The starting design was a nanobody (VHH) set against a mostly helical patch of a DUF6455 family protein from Planktotalea arctica.

Target sequence: MTDRTSLKKHAALLDTMSSTRGIDLQSRALAGDVSIDEITDAVFACTNCAFPGACGKWLAAHKGGTSHSPSYCENTDLLARLSV

Starting nanobody: QVQLQESGGGLVMTGGSLRLSCAVSGRTSVIGIIAWFRQAPGKEREFVSGMSWEDGSTYSADSVKDRFTISRDKTKNTVYLQMNSLKPEDTAVYYCAALALFLNSNVYNPKNYFYWGQGTQVTVSS

Predicted starting complex, target first:
Amino acid sequence: MTDRTSLKKHAALLDTMSSTRGIDLQSRALAGDVSIDEITDAVFACTNCAFPGACGKWLAAHKGGTSHSPSYCENTDLLARLSV
Amino acid sequence: QVQLQESGGGLVMTGGSLRLSCAVSGRTSVIGIIAWFRQAPGKEREFVSGMSWEDGSTYSADSVKDRFTISRDKTKNTVYLQMNSLKPEDTAVYYCAALALFLNSNVYNPKNYFYWGQGTQVTVSS
Repeated sequence: MTDRTSLKKHAALLDTMSSTRGIDLQSRALAGDVSIDEITDAVFACTNCAFPGACGKWLAAHKGGTSHSPSYCENTDLLARLSV
Repeated sequence: QVQLQESGGGLVMTGGSLRLSCAVSGRTSVIGIIAWFRQAPGKEREFVSGMSWEDGSTYSADSVKDRFTISRDKTKNTVYLQMNSLKPEDTAVYYCAALALFLNSNVYNPKNYFYWGQGTQVTVSS
């Protein structure tokens, strides 16, 4: 069972990744563009990622924004769908 | 992914007490806040009382804070609302709702809650 500390860490990574791509997940959920269940699944997928350290470094390198995710990101398809 | 089921509503006389229960199931690890809302006929849902799932901190509307107590039984994943000194203006459908752990949202606004129970009627007669 994934503990709450891991869920919080990976939710923060997902939120930062989304924001780096210009996506505010909370606002999109309230607008109905993504469901809370989809975000929950995305967070759990992120907890299974083998590259959280690389993800953190990648985000630090892309603080100015980006239009894409790293190739290893489990949530690339979700973020691509929400990128507009 | 989270299911909520209320129970314990009914008819009670002014000054009486009721205890509502909210059974919580599913992916409970994603819950940030559990809260009770109520809706009287012709009115909007309003916040009653809430609890942080992680640390048990509580929040209450001023109108009920001296009379209603929210609590939790961690072993049963059940949240309770103890309602004392009931008044006719407490008559409403009471809802249990959950705010996700990863939302940074106003806990008093029902629009921020994505998981809701079916509601249980509380009627306070004079």

With each chain numbered sequentially, the nanobody's CDR3 covered the target's hydrophobic Ile36, Ile39 and Val43. Its CDR1 and CDR2 met the basic Arg4 and Lys8, while its Gln1 hydrogen-bonded to the acidic Asp37 and Asp41. All structures and binding effects described here were computed, not measured. Each mutant was compared with the template, the best design up to that point.

The first mutant was Arg27Phe + Trp53Glu + Asn104Leu. On the target, Arg27 had formed a salt bridge with Asp41 and touched Thr40 and Phe44, Trp53 had grazed Arg4, and Asn104's backbone had bonded to Gln26. Predicted affinity decreased, and no reliable pose emerged. Phenylalanine cannot form a salt bridge, which may have contributed.

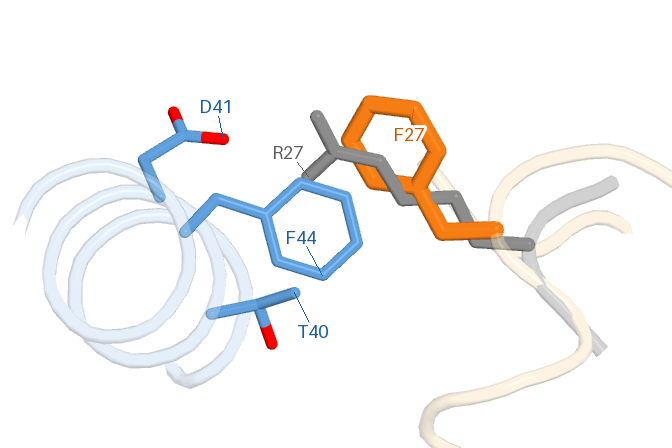
Arg27Phe beside the target's Thr40, Asp41 and Phe44, with the old side chain gray, the new one orange and target residues blue. In every panel, a dashed line is a polar contact in that particular model; the discussion ignores those that don't recur across predictions.

Val30Ile + Leu101Tyr + Tyr115Phe altered residues touching, respectively, the target's Phe44, its Arg4 and Lys8, and its Ile36 and Asp37. The mutant was predicted to bind worse. Its placement was uncertain, so no individual swap could be blamed.

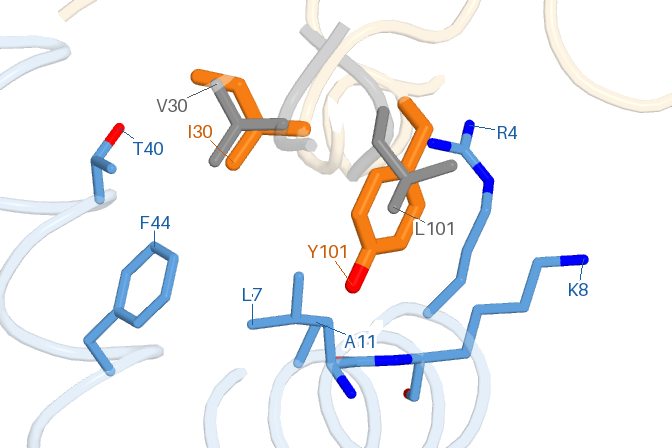
Leu101Tyr and Val30Ile near the target's Arg4, Lys8 and Phe44.

In Leu101Gln + Phe102Val, the leucine had rested against the target's Arg4 and Lys8, and the phenylalanine against Ala11, Ile36, Ile39, Thr40 and Val43. Predicted affinity fell, with no dependable model of the complex. Valine probably covered too little of that broad, largely nonpolar surface.

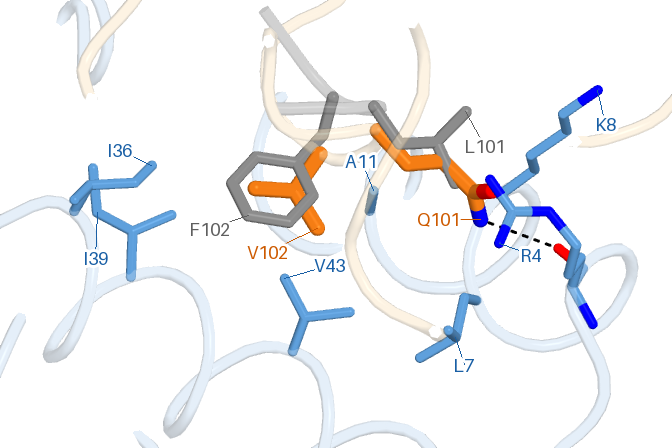
Phe102Val and Leu101Gln among the target's Arg4, Lys8, Ile36, Ile39 and Val43.

Ala100Val + Leu103Thr + Phe114Leu changed three residues around the target's Ile36. Leu103 had also reached the target's Gln26, and Phe114 its Ala29 and Leu30. Binding was predicted to weaken, and the pose was unresolved. Smaller side chains at 103 and 114 may have buried less hydrophobic surface.

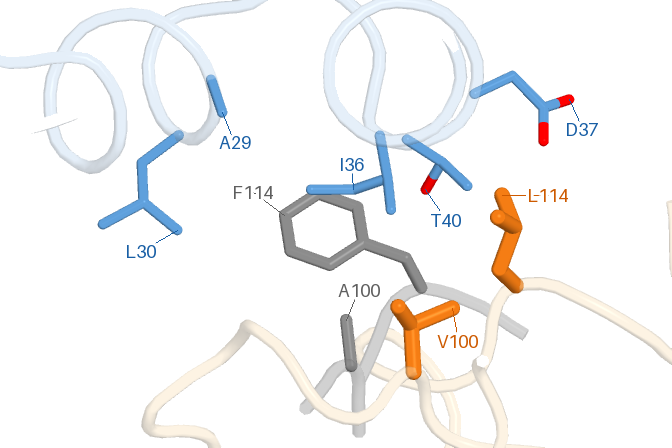
Phe114Leu and Ala100Val near the target's Ala29, Leu30 and Ile36.

Ile31Leu + Asn104Lys replaced residues whose backbones hydrogen-bonded to the target's Arg4 and Gln26. Predicted affinity was essentially unchanged, and the template stayed. Both bonds survived, as main-chain bonds often do when a side chain changes.

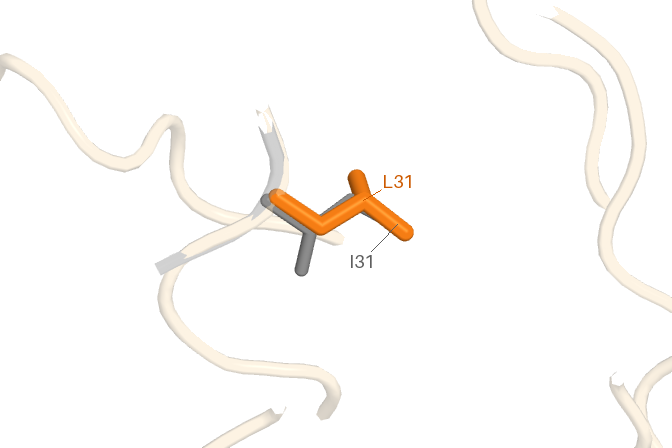
Ile31Leu, with no target residue close enough to be drawn.

Arg27Tyr + Tyr115Leu swapped the partners of two target acids: Arg27 had paired with Asp41, and Tyr115 had bonded to Asp37 while touching Ile36. The mutant was predicted to bind worse and could not be placed with confidence. Losing the positive charge at 27 was again a plausible cause.

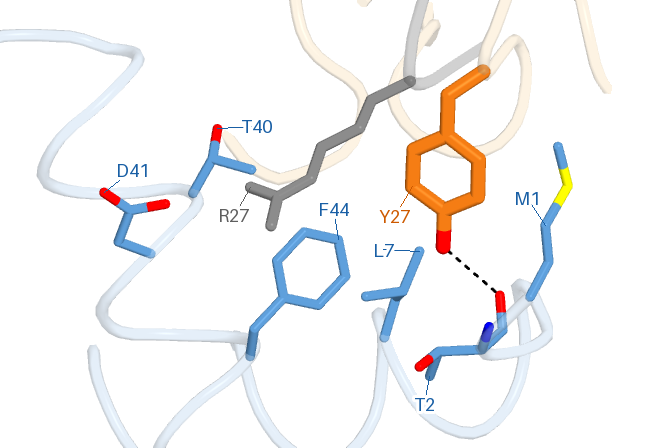
Arg27Tyr near the target's Thr40, Asp41 and Phe44.

Next came Ala100Leu + Phe102Tyr + Ser105Pro. Ala100 had touched the target's Ile36, Phe102 had spanned its nonpolar patch, and Ser105 had bonded to its Gln26. Predicted binding held about level, so nothing was kept. Leu100 still met Ile36, while Tyr102 gained a hydrogen bond to Thr40 but left Ile36 and Ile39. Pro105 only skimmed Gln26, and Phe114 lost the target's Ala29. Gains and losses may have cancelled.

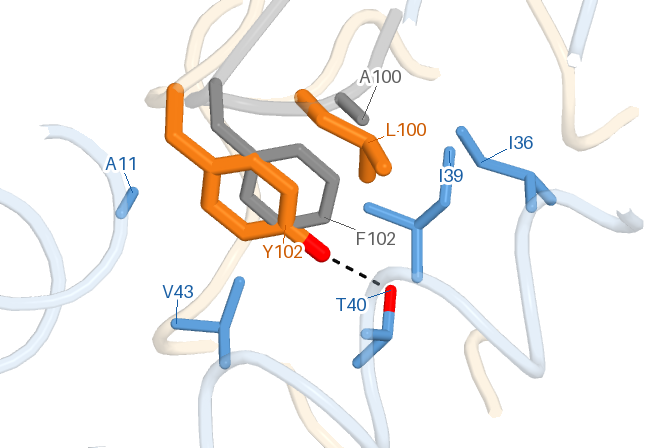
Phe102Tyr and Ala100Leu beside the target's Ala11, Ile36, Thr40 and Val43.

Ser29Asp + Gly32His + Glu54Thr lay on the target's basic side, where Ser29's backbone had bonded to Arg4, Gly32 had brushed it, and Glu54 had formed a salt bridge with Lys8. Predicted affinity decreased. No trustworthy pose resulted, but removing the acid at 54 was a reasonable suspect.

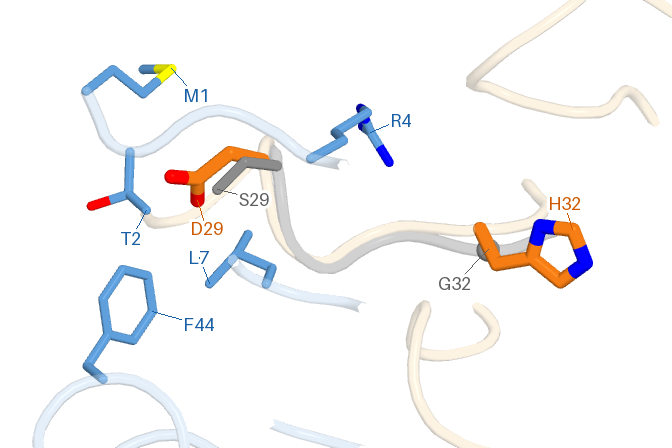
Ser29Asp and Gly32His near the target's Arg4, Leu7 and Phe44.

Ser29Leu + Gly32Asp changed the same two neighbors of the target's Arg4. Predicted affinity hardly moved, and the template remained. Leu29 kept the backbone bond and added side-chain contact with Arg4, but Asp32 stayed marginal and Phe102 lost the target's Ile36, perhaps offsetting any gain.

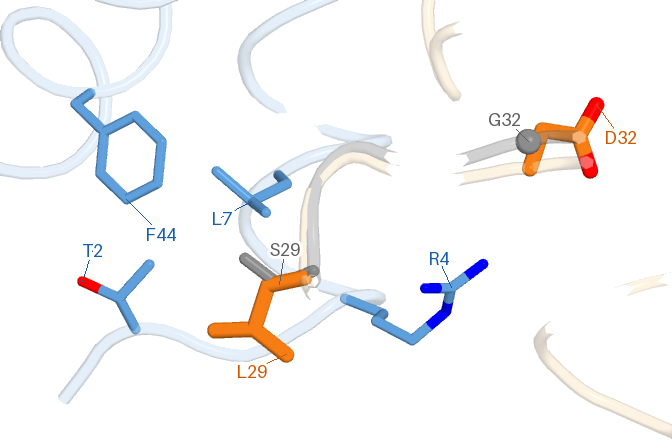
Ser29Leu and Gly32Asp near the target's Arg4 and Leu7.

Ala100Leu + Phe102Tyr + Leu103Phe enlarged three residues that had all touched the target's Ile36. The mutant was predicted to bind about as well as the template and was set aside. Leu100 and Phe103 merely preserved existing contacts, while Tyr102 again left the target's Ile36 and Ile39, and Phe114 its Ala29. The added bulk apparently reached nothing new.

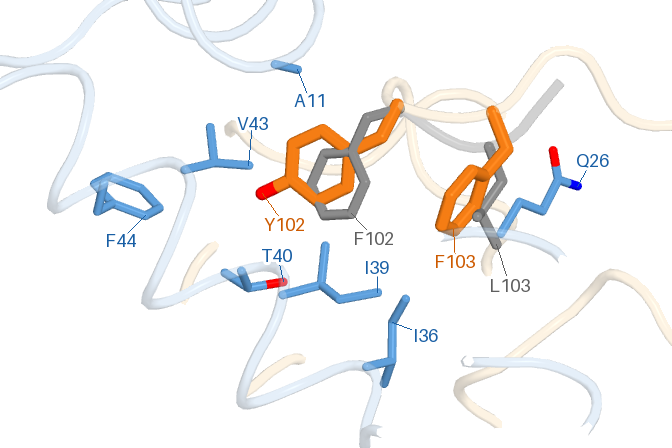
Phe102Tyr and Leu103Phe among the target's Gln26, Ile36, Ile39 and Val43.

In Ile31Leu + Leu101Phe + Leu103Trp, the old residues had contacted the target's Arg4 (through the backbone of 31), Arg4 and Lys8 (101), and Gln26 and Ile36 (103). Predicted affinity increased, and this mutant became the template. All those contacts persisted. Phe101 added the target's Leu7, while Trp103 added Leu25, Ile39 and a hydrogen bond to Asp15, although Phe102 lost Ala11. Tryptophan offers both a wide ring and an NH donor, which seemed to suit a hydrophobic site edged by an acid. The two aromatics were the likely contributors, though neither was tested alone.

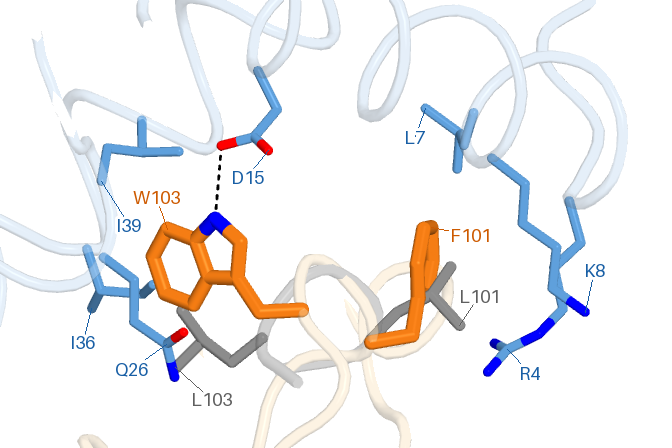
Leu103Trp and Leu101Phe among the target's Leu7, Lys8, Asp15, Ile36 and Ile39.

Glu54Val + Tyr115Val followed. In the new template, Glu54 formed salt bridges with both Arg4 and Lys8 of the target, and Tyr115 still met Ile36 and Asp37. Predicted binding worsened, leaving no credible pose. Valine could not balance the two positive charges, a likely part of the cost.

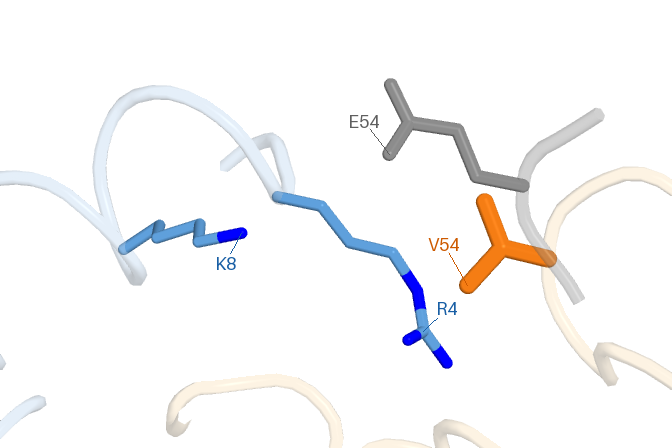
Glu54Val opposite the target's Arg4 and Lys8.

Glu54Asp + Ala100Leu shortened that same bridging acid and enlarged an alanine that now scarcely reached the target's Ile36. The mutant was predicted to bind better, and both swaps were carried forward. Asp54 kept both salt bridges, and Leu100 made firm contact with Ile36. Better filling or a less flexible acid could explain the gain, although Leu100 had earlier appeared in two neutral mutants.

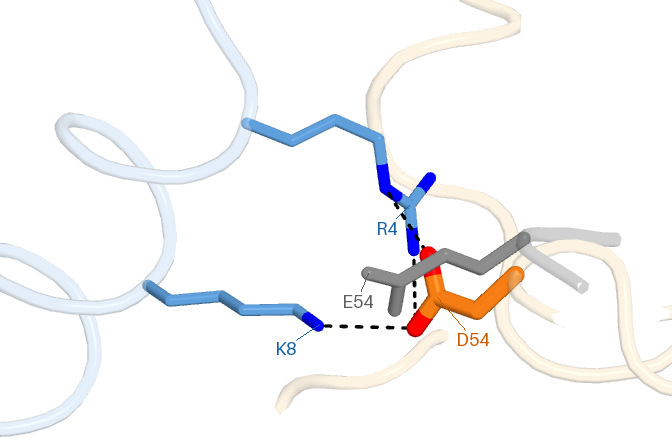
Glu54Asp opposite the target's Arg4 and Lys8.

Leu31Gln + Phe114Val + Tyr115Arg replaced a backbone partner of the target's Arg4 and the two rings covering its Ala29, Leu30, Ile36 and Asp37. Predicted affinity dropped sharply, and the binding mode was uncertain. Removing both rings may have uncovered much of the hydrophobic surface around Ile36.

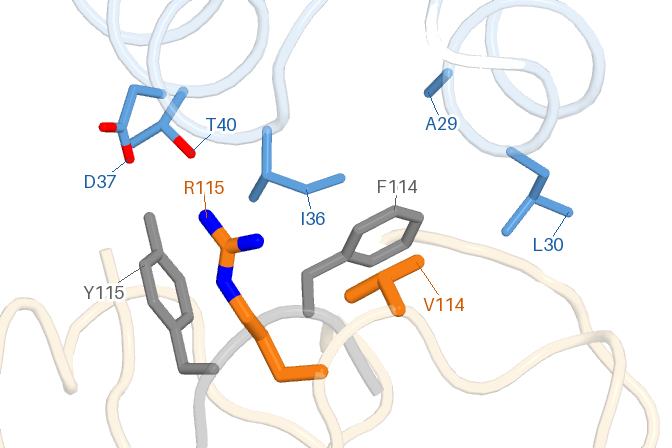
Phe114Val and Tyr115Arg near the target's Ala29, Leu30, Ile36 and Asp37.

In Ser29Ile + Asp54Lys + Tyr115Lys, Ser29 had bonded to the target's Arg4, Asp54 had bridged Arg4 and Lys8, and Tyr115 had met Ile36 and Asp37. The mutant was predicted to bind far worse. Ile29 gained contacts with the target's Asp3, Arg4 and Leu7, and Lys115 traded Ile36 for a salt bridge with Asp37. However, Lys54 put a positive charge next to Arg4. Phe102 also shifted from the target's Ile36 and Thr40 to Ala11, and Gln1 lost Thr40. Repulsion in place of two salt bridges probably outweighed the gains.

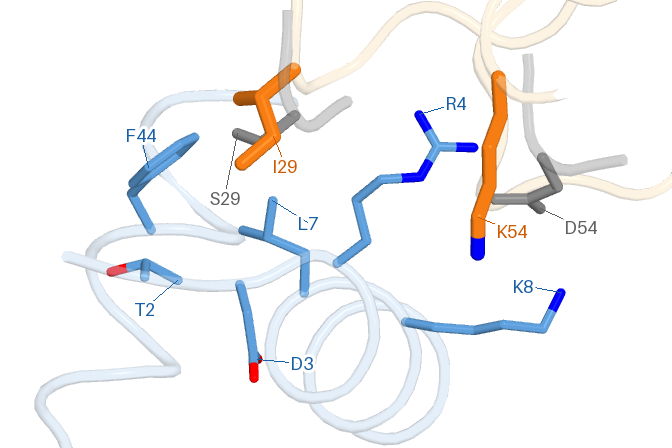
Ser29Ile and Asp54Lys near the target's Asp3, Arg4, Leu7 and Lys8.

Ser29Arg + Phe102Ile + Lys111Gln changed the serine bonded to the target's Arg4, the ring covering its Ile36, Ile39, Thr40 and Val43, and a lysine at the fringe of its Leu30. Predicted affinity decreased. Arg29 formed a salt bridge with the target's Asp3 and touched Arg4 and Phe44, while Gln111 remained peripheral. Ile102 touched only the target's Ala11, and Phe101 slid from Arg4 toward Ala11. The new ion pair seemingly could not repay the lost central packing.

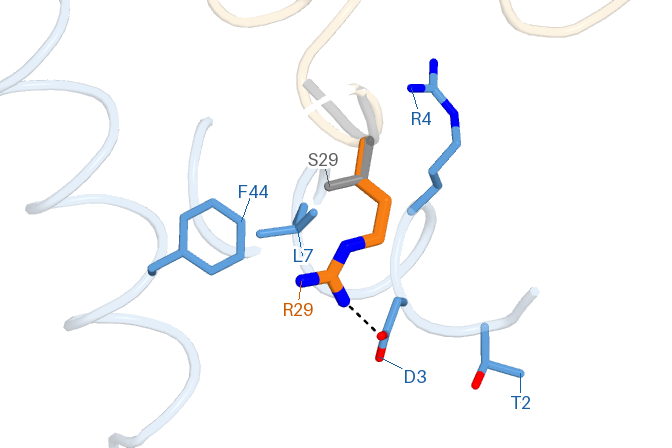
Ser29Arg near the target's Asp3, Arg4 and Phe44.

With Val30Thr + Leu31Glu + Phe114Ile, the affected contacts were to the target's Phe44, Arg4, and Ala29, Leu30 and Ile36, in that order. Predicted affinity fell steeply, without a convincing pose. As before, replacing Phe114 accompanied a decline, though greater polarity in CDR1 may also have mattered.

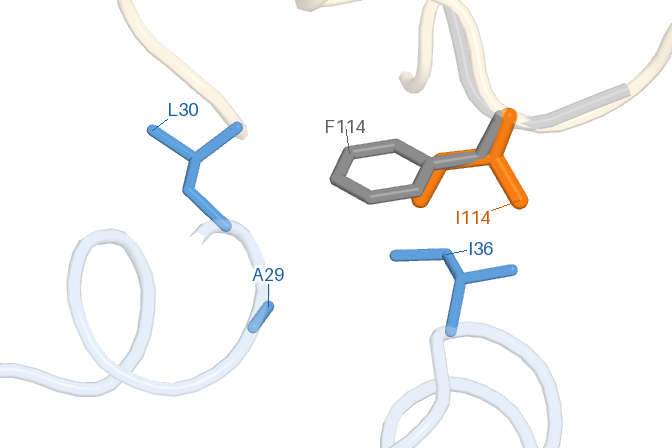
Phe114Ile, laid onto the earlier design's pose, beside the target's Ala29, Leu30 and Ile36.

Arg27Asn + Asp54Asn + Tyr115Phe altered the salt-bridge partners of the target's Asp41, Arg4 and Lys8, and the hydroxyl bonded to its Asp37. Much weaker binding was predicted, and the complex could not be modelled reliably. Asparagine resembles aspartate in shape but is neutral, so lost charge pairing on both flanks was the likeliest explanation.

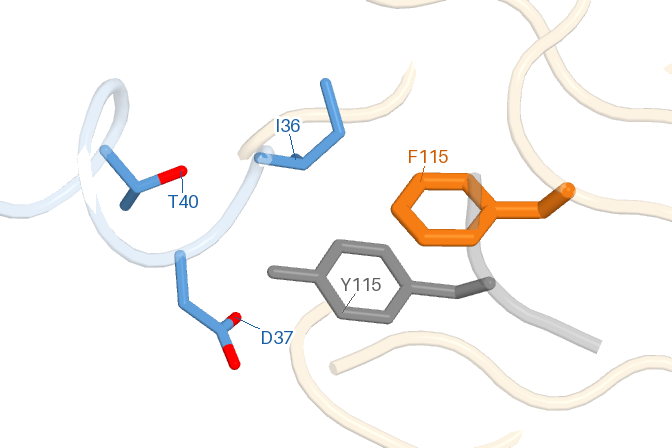
Tyr115Phe beside the target's Ile36, Asp37 and Thr40.

In Ser29Leu + Leu99Lys + Tyr115His, Ser29's backbone had bonded to the target's Arg4, Leu99 had made no lasting contact, and Tyr115 had met Ile36 and Asp37. Predicted affinity increased, and the mutant became the template. Leu29 kept its backbone bond and nestled against the target's Arg4 and Leu7, while Val30 gained Thr40. Lys99 made no steady contact. His115 retained Ile36 without the Asp37 bond, and Ser105 lost its bond to the target's Gln26. Extra CDR1 packing may have helped, but the swaps were not separated.

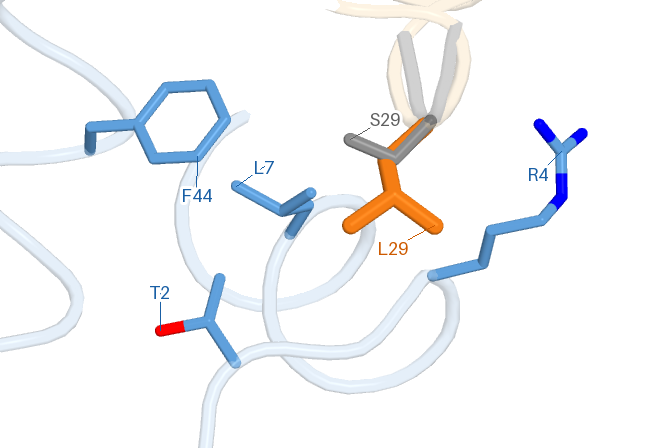
Ser29Leu near the target's Arg4, Leu7 and Phe44.

That mutant was the best overall, with a confidently modelled interface and far better predicted binding than the start. It carried Ser29Leu + Ile31Leu + Glu54Asp + Leu99Lys + Ala100Leu + Leu101Phe + Leu103Trp + Tyr115His.

Final nanobody: QVQLQESGGGLVMTGGSLRLSCAVSGRTLVLGIIAWFRQAPGKEREFVSGMSWDDGSTYSADSVKDRFTISRDKTKNTVYLQMNSLKPEDTAVYYCAAKLFFWNSNVYNPKNYFHWGQGTQVTVSS

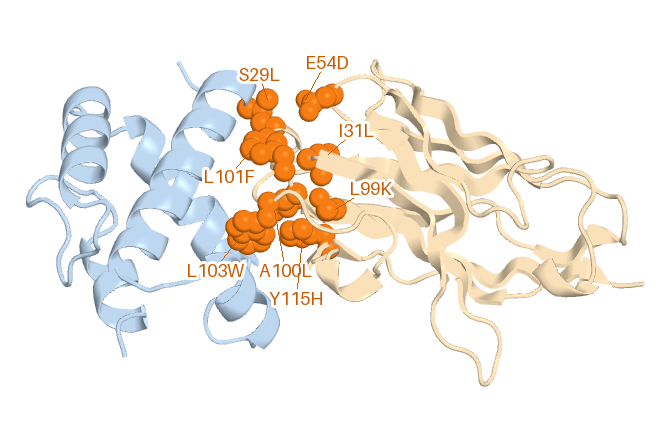
The final complex, with the target pale blue, the nanobody pale orange and the changed side chains as orange spheres.

For this target, the predictions favored a large hydrophobic center between two charge-matched flanks, though every swap was judged in combination. In the center, they favored the nanobody's Phe102 over the target's Ile36, Ile39 and Val43 (tyrosine was tolerated), Phe114 over Ala29 and Leu30, Leu100 against Ile36, and Trp103 reaching Leu25 and Asp15. On the basic flank, they favored an acid at 54 facing the target's Arg4 and Lys8, with Leu29 and Phe101 against Arg4 and Leu7. On the acidic flank, they favored Arg27 paired with the target's Asp41, which the unchanged Gln1 also bonded.

Histidine sufficed at nanobody position 115, so its hydrogen bond to the target's Asp37 appeared dispensable. The swaps to avoid were those found only in mutants predicted to bind worse, above all neutral residues at 27, neutral or positive residues at 54, and aliphatic replacements for the rings at 102 and 114.